# Nanobody substitutions against a Halothiobacillus YqcC-like protein

The surface this nanobody covers on the YqcC-like domain-containing protein from Halothiobacillus combines helices and loops. It offers hydrophobic side chains, two prominent arginines and exposed backbone available for hydrogen bonding. All structures and binding effects described here are computed, and none has been measured.

Target sequence: MSLKAPAPSDLFTLLDEIAYTLREIGLNTERPSDAALASTAPFCFDTLEFHAWLEWVFLPRMQQTIEHERNLAAPCSIAPLAEYQFATYAEPTHHLLALLTELDTQINAYFDFPAENQI

Starting nanobody: QVQLQESGGGLVQPGGSLRLSCAASGFTVGSYDMSWVRQAPGEGREWVSDIDNNLDMIFYADSVKGRFTIARDNVKNTLYLLMDSLKSDDTAVYYCARKSPGSFNDIEDYDHWGQGTQVTVSS

This is the structural model for those sequences.
Amino acid sequence: MSLKAPAPSDLFTLLDEIAYTLREIGLNTERPSDAALASTAPFCFDTLEFHAWLEWVFLPRMQQTIEHERNLAAPCSIAPLAEYQFATYAEPTHHLLALLTELDTQINAYFDFPAENQI
Amino acid sequence: QVQLQESGGGLVQPGGSLRLSCAASGFTVGSYDMSWVRQAPGEGREWVSDIDNNLDMIFYADSVKGRFTIARDNVKNTLYLLMDSLKSDDTAVYYCARKSPGSFNDIEDYDHWGQGTQVTVSS
């Protein structure tokens, strides 16, 4: 079975839906300080909550990566991280998680990663 | 003082291999997003590869995907570009560059550059 790879516009729509969902459930933030955004830690874990990193680092960078036609070297796997991080959130994150799961699927199809290359 | 110094360039035949090095001082290479960028004669700069610390991801340009490998050695504080299956189109000056911290809306915002190393692929 051969599924059609998503177009860049499909990915941009999904990135916008994630950003919109963050706002709808009250997880959007004001822009973090320049110092917080300059963190050298993975996921900015020392300066940003996960939803702030998602909004201000991950989403803009993925949009730029696609716009500049840069090829990802390994499959995207943001949904498992998000599931772990959101487990303690009081906000209703189930739809956001579903969108991030779909994003992993579409990003990996866009960059032509076979499903069995997940390890 | 932040400094980047490339080495390892040279003249090579098509199909050959080279390893470029970028020795860093004044900062820890493993703590920053780093890139290789090249400039062919009479051309603009062309991005080649990123190693992105905050995303924990690596990226390649279409023109080098499957032939080039970016890597770093935190003990030696050095960034590498392993180039295989070289073609005449790869002839350029290769620069390593450090991305500006927090520049997520400008994927090509660099605050420091090396002096470059010449790679020439000729038959």

At the start, the binder's Asp33 and Asp52 form salt bridges with target Arg61, while its Asp50 and Glu108 pair with target Arg70. Its CDR2 loop follows the backbone of two target loops, and CDR3 lies mainly against helices.

Each variant is compared with the parent sequence, meaning the best design so far. Target residues are always labelled as such, and all others belong to the binder.

## Asparagine 53 to glutamate, phenylalanine 104 to tyrosine, isoleucine 107 to glycine

Predicted binding is weaker, so the parent sequence stays. In the parent, Asn53 hydrogen-bonds to the backbone of target Thr40, Phe104 rests on target Leu37 and Val57, and Ile107 meets target Gln64, His68 and Arg70. The variant cannot be placed reliably, but glycine would remove the side chain behind those last contacts.

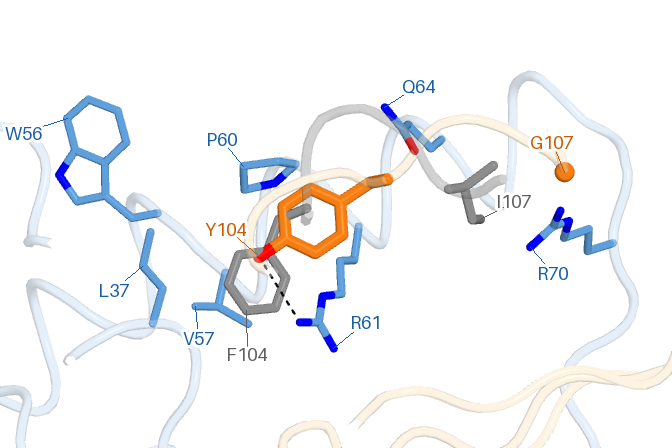
Phenylalanine 104 to tyrosine and isoleucine 107 to glycine, with old side chains gray, new ones orange and target residues, including Leu37, Val57 and Gln64, blue. Only one of the repeated predictions is pictured each time, with dashes for its possible hydrogen bonds; the discussion ignores those that don't recur across predictions.

## Serine 31 to lysine, asparagine 105 to methionine, glutamate 108 to leucine

Predicted affinity falls sharply, and no dependable structure emerges. Ser31 and Asn105 only graze the target in the parent, whereas Glu108 pairs with target Arg70. Removing an acid while adding a lysine may suit this arginine-bearing surface poorly.

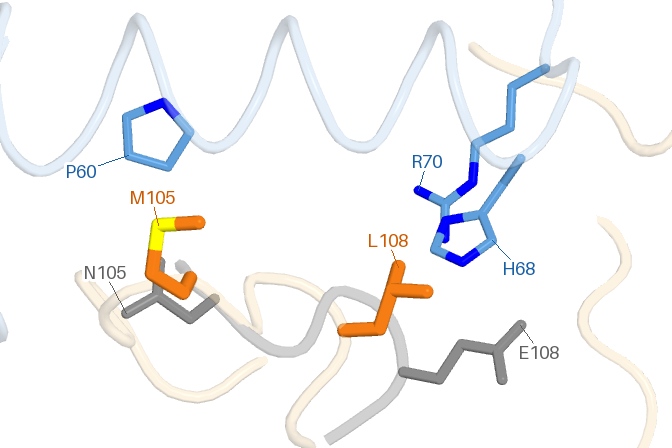
Asparagine 105 to methionine and glutamate 108 to leucine, near target Pro60, His68 and Arg70.

## Phenylalanine 59 to tyrosine, phenylalanine 104 to glutamine, isoleucine 107 to histidine

This variant is far inferior by the score. Phe59 normally sits against target Thr65, Arg70, Asn71 and Leu72. All three substitutions make hydrophobic contact residues more polar, a plausible cost, although the new binding geometry is too uncertain to confirm it.

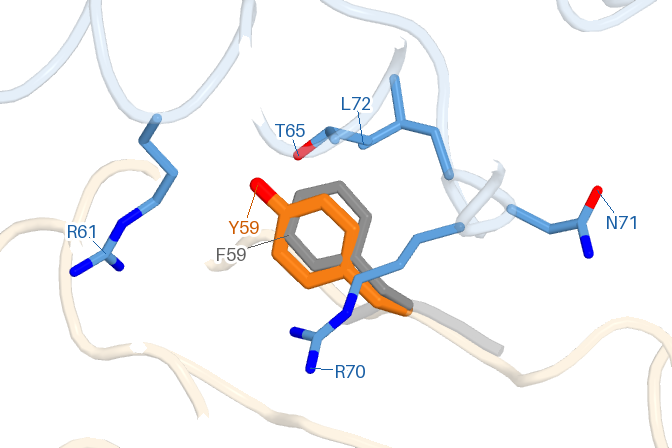
Phenylalanine 59 to tyrosine, beside target Thr65, Arg70 and Leu72.

## Asparagine 53 to histidine, asparagine 54 to leucine, phenylalanine 104 to tyrosine

Together these are predicted to improve binding greatly, and the variant becomes the parent sequence. Tyr104 keeps the ring's packing against target Leu37 and Val57 and adds a hydrogen bond to that leucine's backbone, which phenylalanine cannot make without a hydroxyl. Nearby, the backbones of Ser103 and Ile107 gain bonds to target Arg61 and Gln64, respectively.

In CDR2, His53 and Leu54 give up the asparagines' hydrogen bonds, leaving packing against target Thr40 and a few glancing contacts.

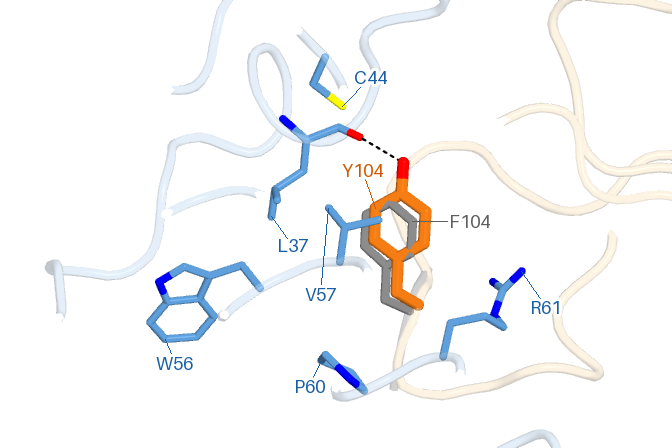
Phenylalanine 104 to tyrosine, among target Leu37, Val57 and Arg61.

## Histidine 53 to asparagine, leucine 54 to asparagine

Predicted affinity rises, and both reversions are carried forward. Asn53 again bonds to the backbone of target Thr40, and Asn54 recovers its backbone pairing with target Phe43, suggesting that this loop prefers hydrogen-bonding partners.

The new parent sequence differs from the start only by Tyr104, so that substitution accounts for the net gain so far.

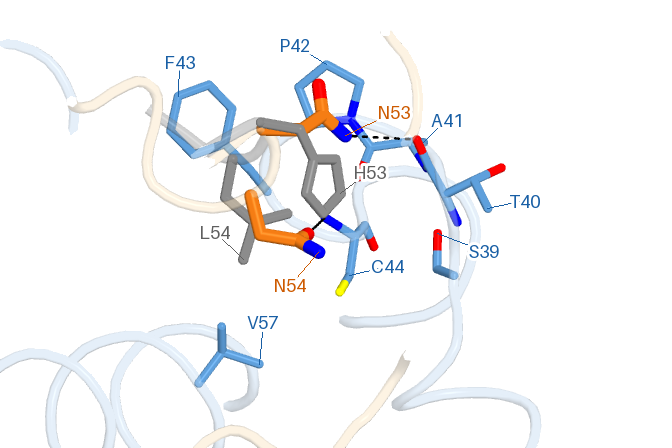
Histidine 53 and leucine 54 to asparagine, along target Ser39 through Cys44.

## Serine 31 to aspartate, glycine 102 to asparagine, tyrosine 104 to phenylalanine

The combination is computed to be highly unfavorable. Phe104 loses the hydrogen bonds to target Leu37 and Arg61 and settles against target Trp56, while Asp31 and Asn102 make only marginal contact. The missing hydroxyl is a likely contributor, and new bonds from Asn54 apparently do not compensate.

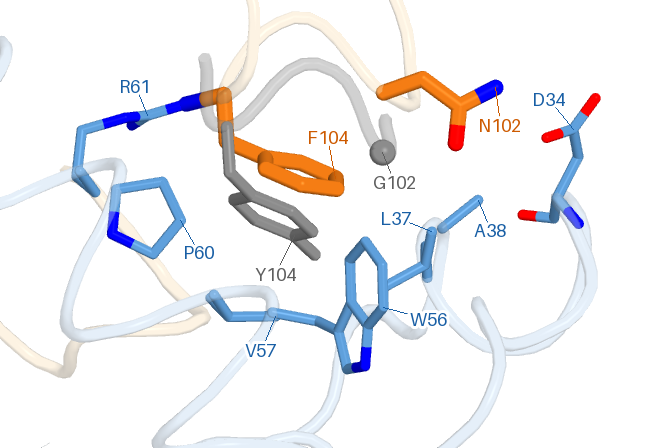
Tyrosine 104 to phenylalanine and glycine 102 to asparagine, near target Leu37, Ala38 and Trp56.

## Aspartate 50 to isoleucine, glutamate 108 to isoleucine, tyrosine 110 to methionine

Predicted binding is much weaker, with no trustworthy model of the complex. Asp50 and Glu108 both form salt bridges with target Arg70 in the parent, and Tyr110 brushes it. Two isoleucines would probably leave that charge poorly compensated.

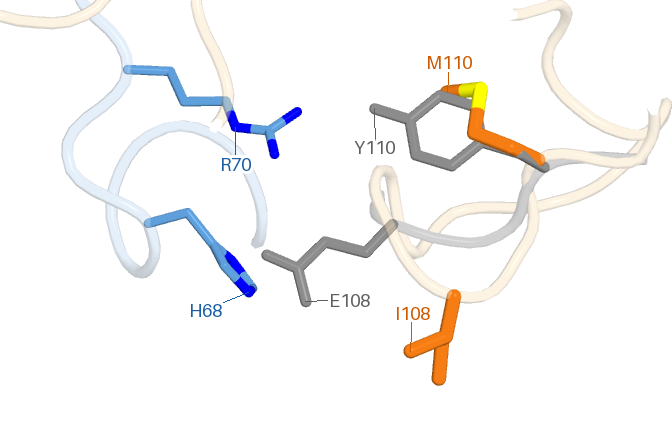
Glutamate 108 to isoleucine and tyrosine 110 to methionine, overlaid on the parent's pose near target His68 and Arg70.

## Serine 31 to glycine, asparagine 54 to histidine, isoleucine 107 to valine

This variant is superior by the score and becomes the parent sequence. His54 keeps the backbone pairing with target Phe43, adds hydrogen bonds with target Ser39 and Trp53, and lies against target Cys44. The smaller Val107 preserves isoleucine's contacts and gains a bond from its backbone to target Arg70, while Gly31 loosens contact with target Thr40.

The added bonds may explain the gain, though no substitution is isolated. Glu108 loses its salt bridge here, so that pairing appears dispensable in this setting.

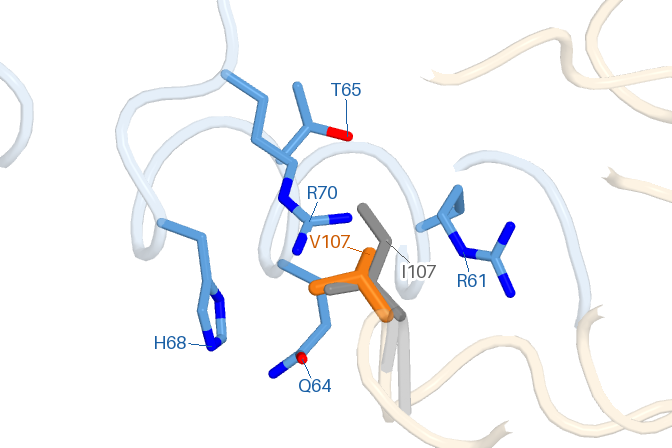
Isoleucine 107 to valine, among target Arg61, Gln64, His68 and Arg70.

## Asparagine 53 to histidine, histidine 54 to leucine, asparagine 105 to glycine

These substitutions are predicted to impair binding severely, and the binder's placement is uncertain. The His53 and Leu54 pair previously cost hydrogen bonds to the target loop, yet was tolerated in an improved variant. The larger penalty here might reflect losing His54's extra contacts, or added flexibility where the Asn105 backbone bonds to target Gln64.

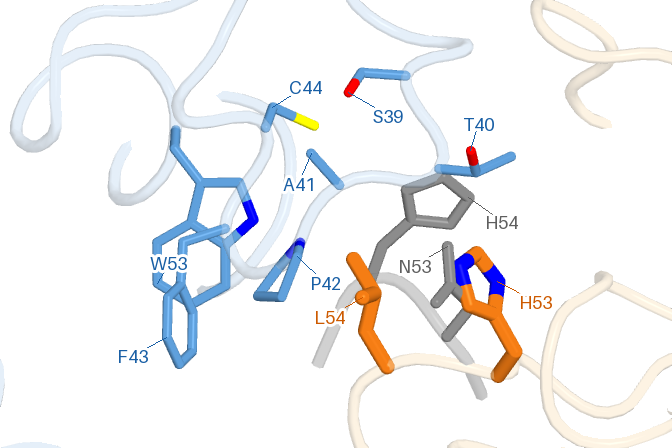
Histidine 54 to leucine and asparagine 53 to histidine, beside target Ser39, Thr40 and Phe43.

## Glycine 31 to threonine, glycine 102 to aspartate, tyrosine 104 to phenylalanine

Predicted affinity falls steeply. Phe104 still finds hydrophobic partners in target Leu37, Trp56, Val57 and Pro60, but tyrosine's hydrogen bonds disappear, as does His54's pairing with target Phe43. Thr31 leans on target Thr40, and Asp102 finds no lasting partner. Packing alone seems a poor replacement for the bonds at position 104.

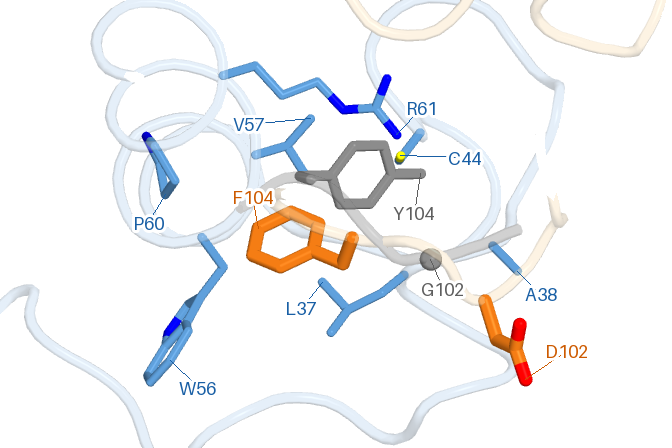
Tyrosine 104 to phenylalanine and glycine 102 to aspartate, near target Leu37, Trp56 and Pro60.

## Glycine 31 to histidine, phenylalanine 59 to tyrosine, tyrosine 110 to glutamine

By the score, this variant is greatly inferior, and it has no reliable bound arrangement. Gly31 and Tyr110 are peripheral in the parent, while Phe59 nestles against target Thr65 and Leu72. Both variants containing Tyr59 fare badly, hinting that a hydroxyl fits poorly there, but each carries other substitutions.

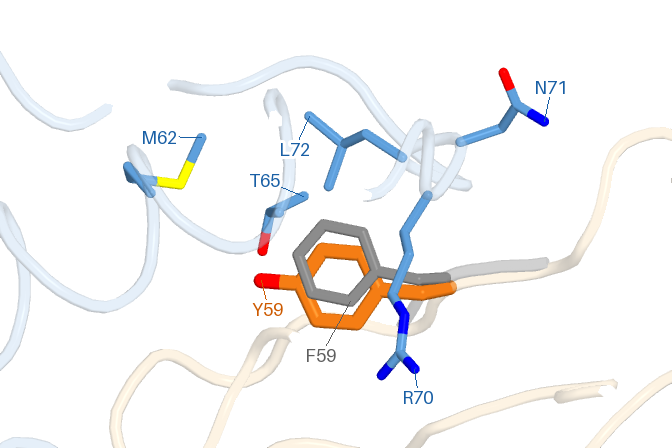
Phenylalanine 59 to tyrosine, overlaid on the parent's pose beside target Met62, Thr65 and Leu72.

## Leucine 55 to isoleucine, aspartate 56 to threonine, glutamate 108 to alanine

The computed effect is strongly unfavorable. In the parent, Leu55 contacts target Phe58, Arg61 and Met62, Asp56 meets target Phe43, and Glu108 touches target His68. Adjacent beta-branched residues might distort CDR2, and two negative charges are removed, but there is no credible structure to distinguish these explanations.

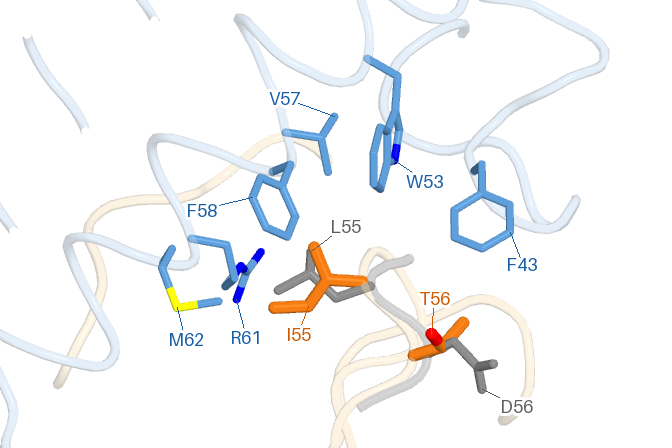
Leucine 55 to isoleucine and aspartate 56 to threonine, near target Phe43, Phe58 and Met62.

## Leucine 55 to tyrosine, aspartate 56 to tyrosine

Predicted binding is far weaker. Tyr55 reaches target Phe43, Trp53 and Phe58, and Tyr56 moves onto target Pro42. However, His54 loses its bond to target Trp53, and Ser103 and Tyr104 each lose one to target Arg61. The larger rings may make their contacts at the expense of the surrounding fit.

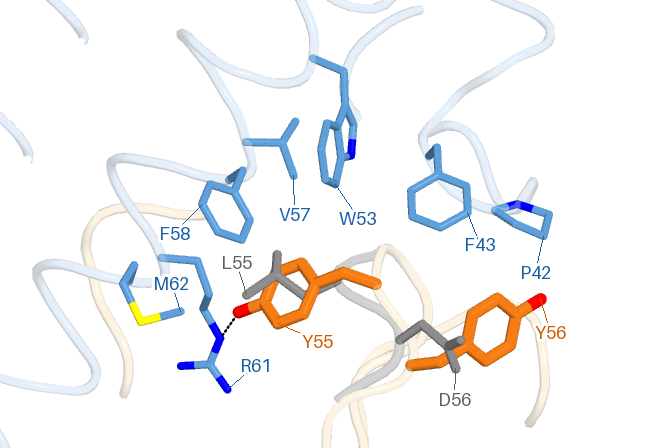
Leucine 55 and aspartate 56 to tyrosine, beside target Pro42, Phe43, Trp53 and Phe58.

## Histidine 54 to glutamine, tyrosine 104 to tryptophan

This pair is predicted to impair binding greatly. Gln54 retains histidine's contacts and adds hydrogen bonds to target Leu37 and Arg61. Trp104 rests against target Leu37, Trp56 and Pro60 without tyrosine's bonds, and Val107 and Glu108 also lose contacts. That pattern points toward the bulky tryptophan, although it is not tested alone.

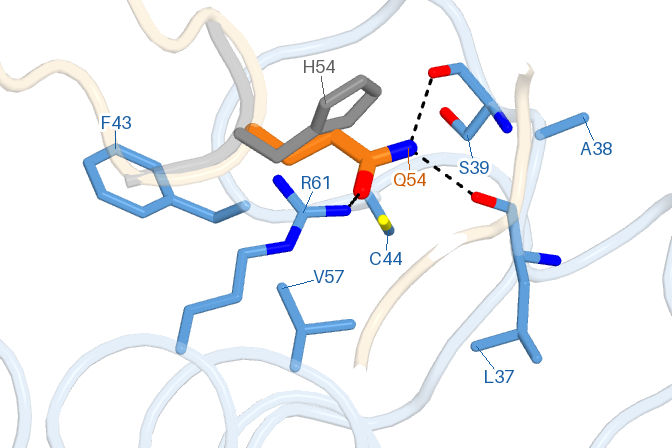
Histidine 54 to glutamine, among target Leu37, Ser39, Phe43 and Arg61.

## Leucine 55 to arginine, asparagine 105 to phenylalanine, aspartate 106 to glutamine

Predicted affinity falls a long way, and the bound geometry is unresolved. Arginine would put a positive charge into leucine's largely hydrophobic site beside target Arg61. Neutralizing Asp106, which lightly touches the same target residue, could worsen the mismatch.

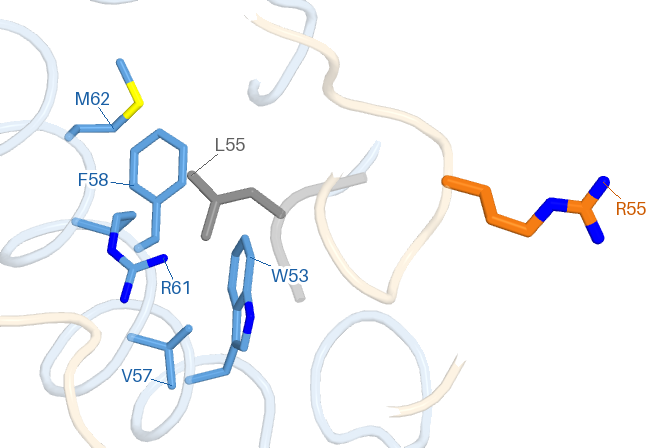
Leucine 55 to arginine, overlaid on the parent's pose near target Phe58, Arg61 and Met62.

## The final design and what the target wants

The best design overall carries serine 31 to glycine, asparagine 54 to histidine, phenylalanine 104 to tyrosine and isoleucine 107 to valine. Its predicted binding is much stronger than the start's, and its interface is modelled with confidence.

Final sequence: QVQLQESGGGLVQPGGSLRLSCAASGFTVGGYDMSWVRQAPGEGREWVSDIDNHLDMIFYADSVKGRFTIARDNVKNTLYLLMDSLKSDDTAVYYCARKSPGSYNDVEDYDHWGQGTQVTVSS

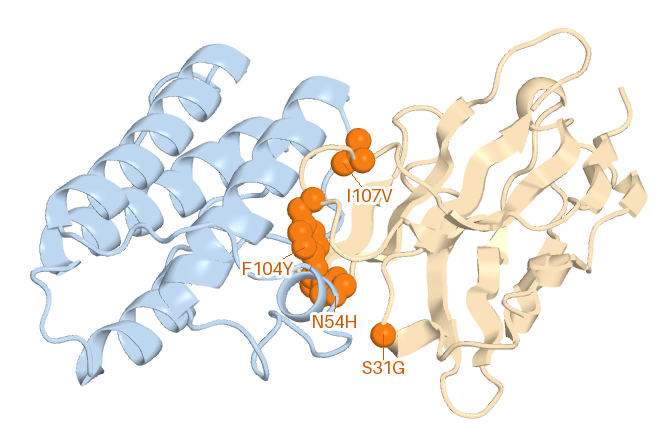
The final complex, with the target pale blue, the binder pale orange and side chains that differ from the start as orange spheres.

The predictions most clearly favor tyrosine at binder position 104, where it combines hydrophobic packing with a hydrogen bond to the backbone of target Leu37. They also favor hydrogen-bonding residues at 53 and 54, moderate aliphatic side chains at 55 and 107, and phenylalanine at 59, though this evidence comes from combined substitutions. The best model keeps Asp33 and Asp52 against target Arg61, Asp50 against target Arg70, and the backbones of Ile58 and Tyr60 paired with target Ala73 and Asn71.

The same predictions argue against stripping acids from around the target's arginines, adding positive charge beside them, crowding positions 55 and 56 with rings, or trading the hydrogen bonds of Tyr104 for packing alone.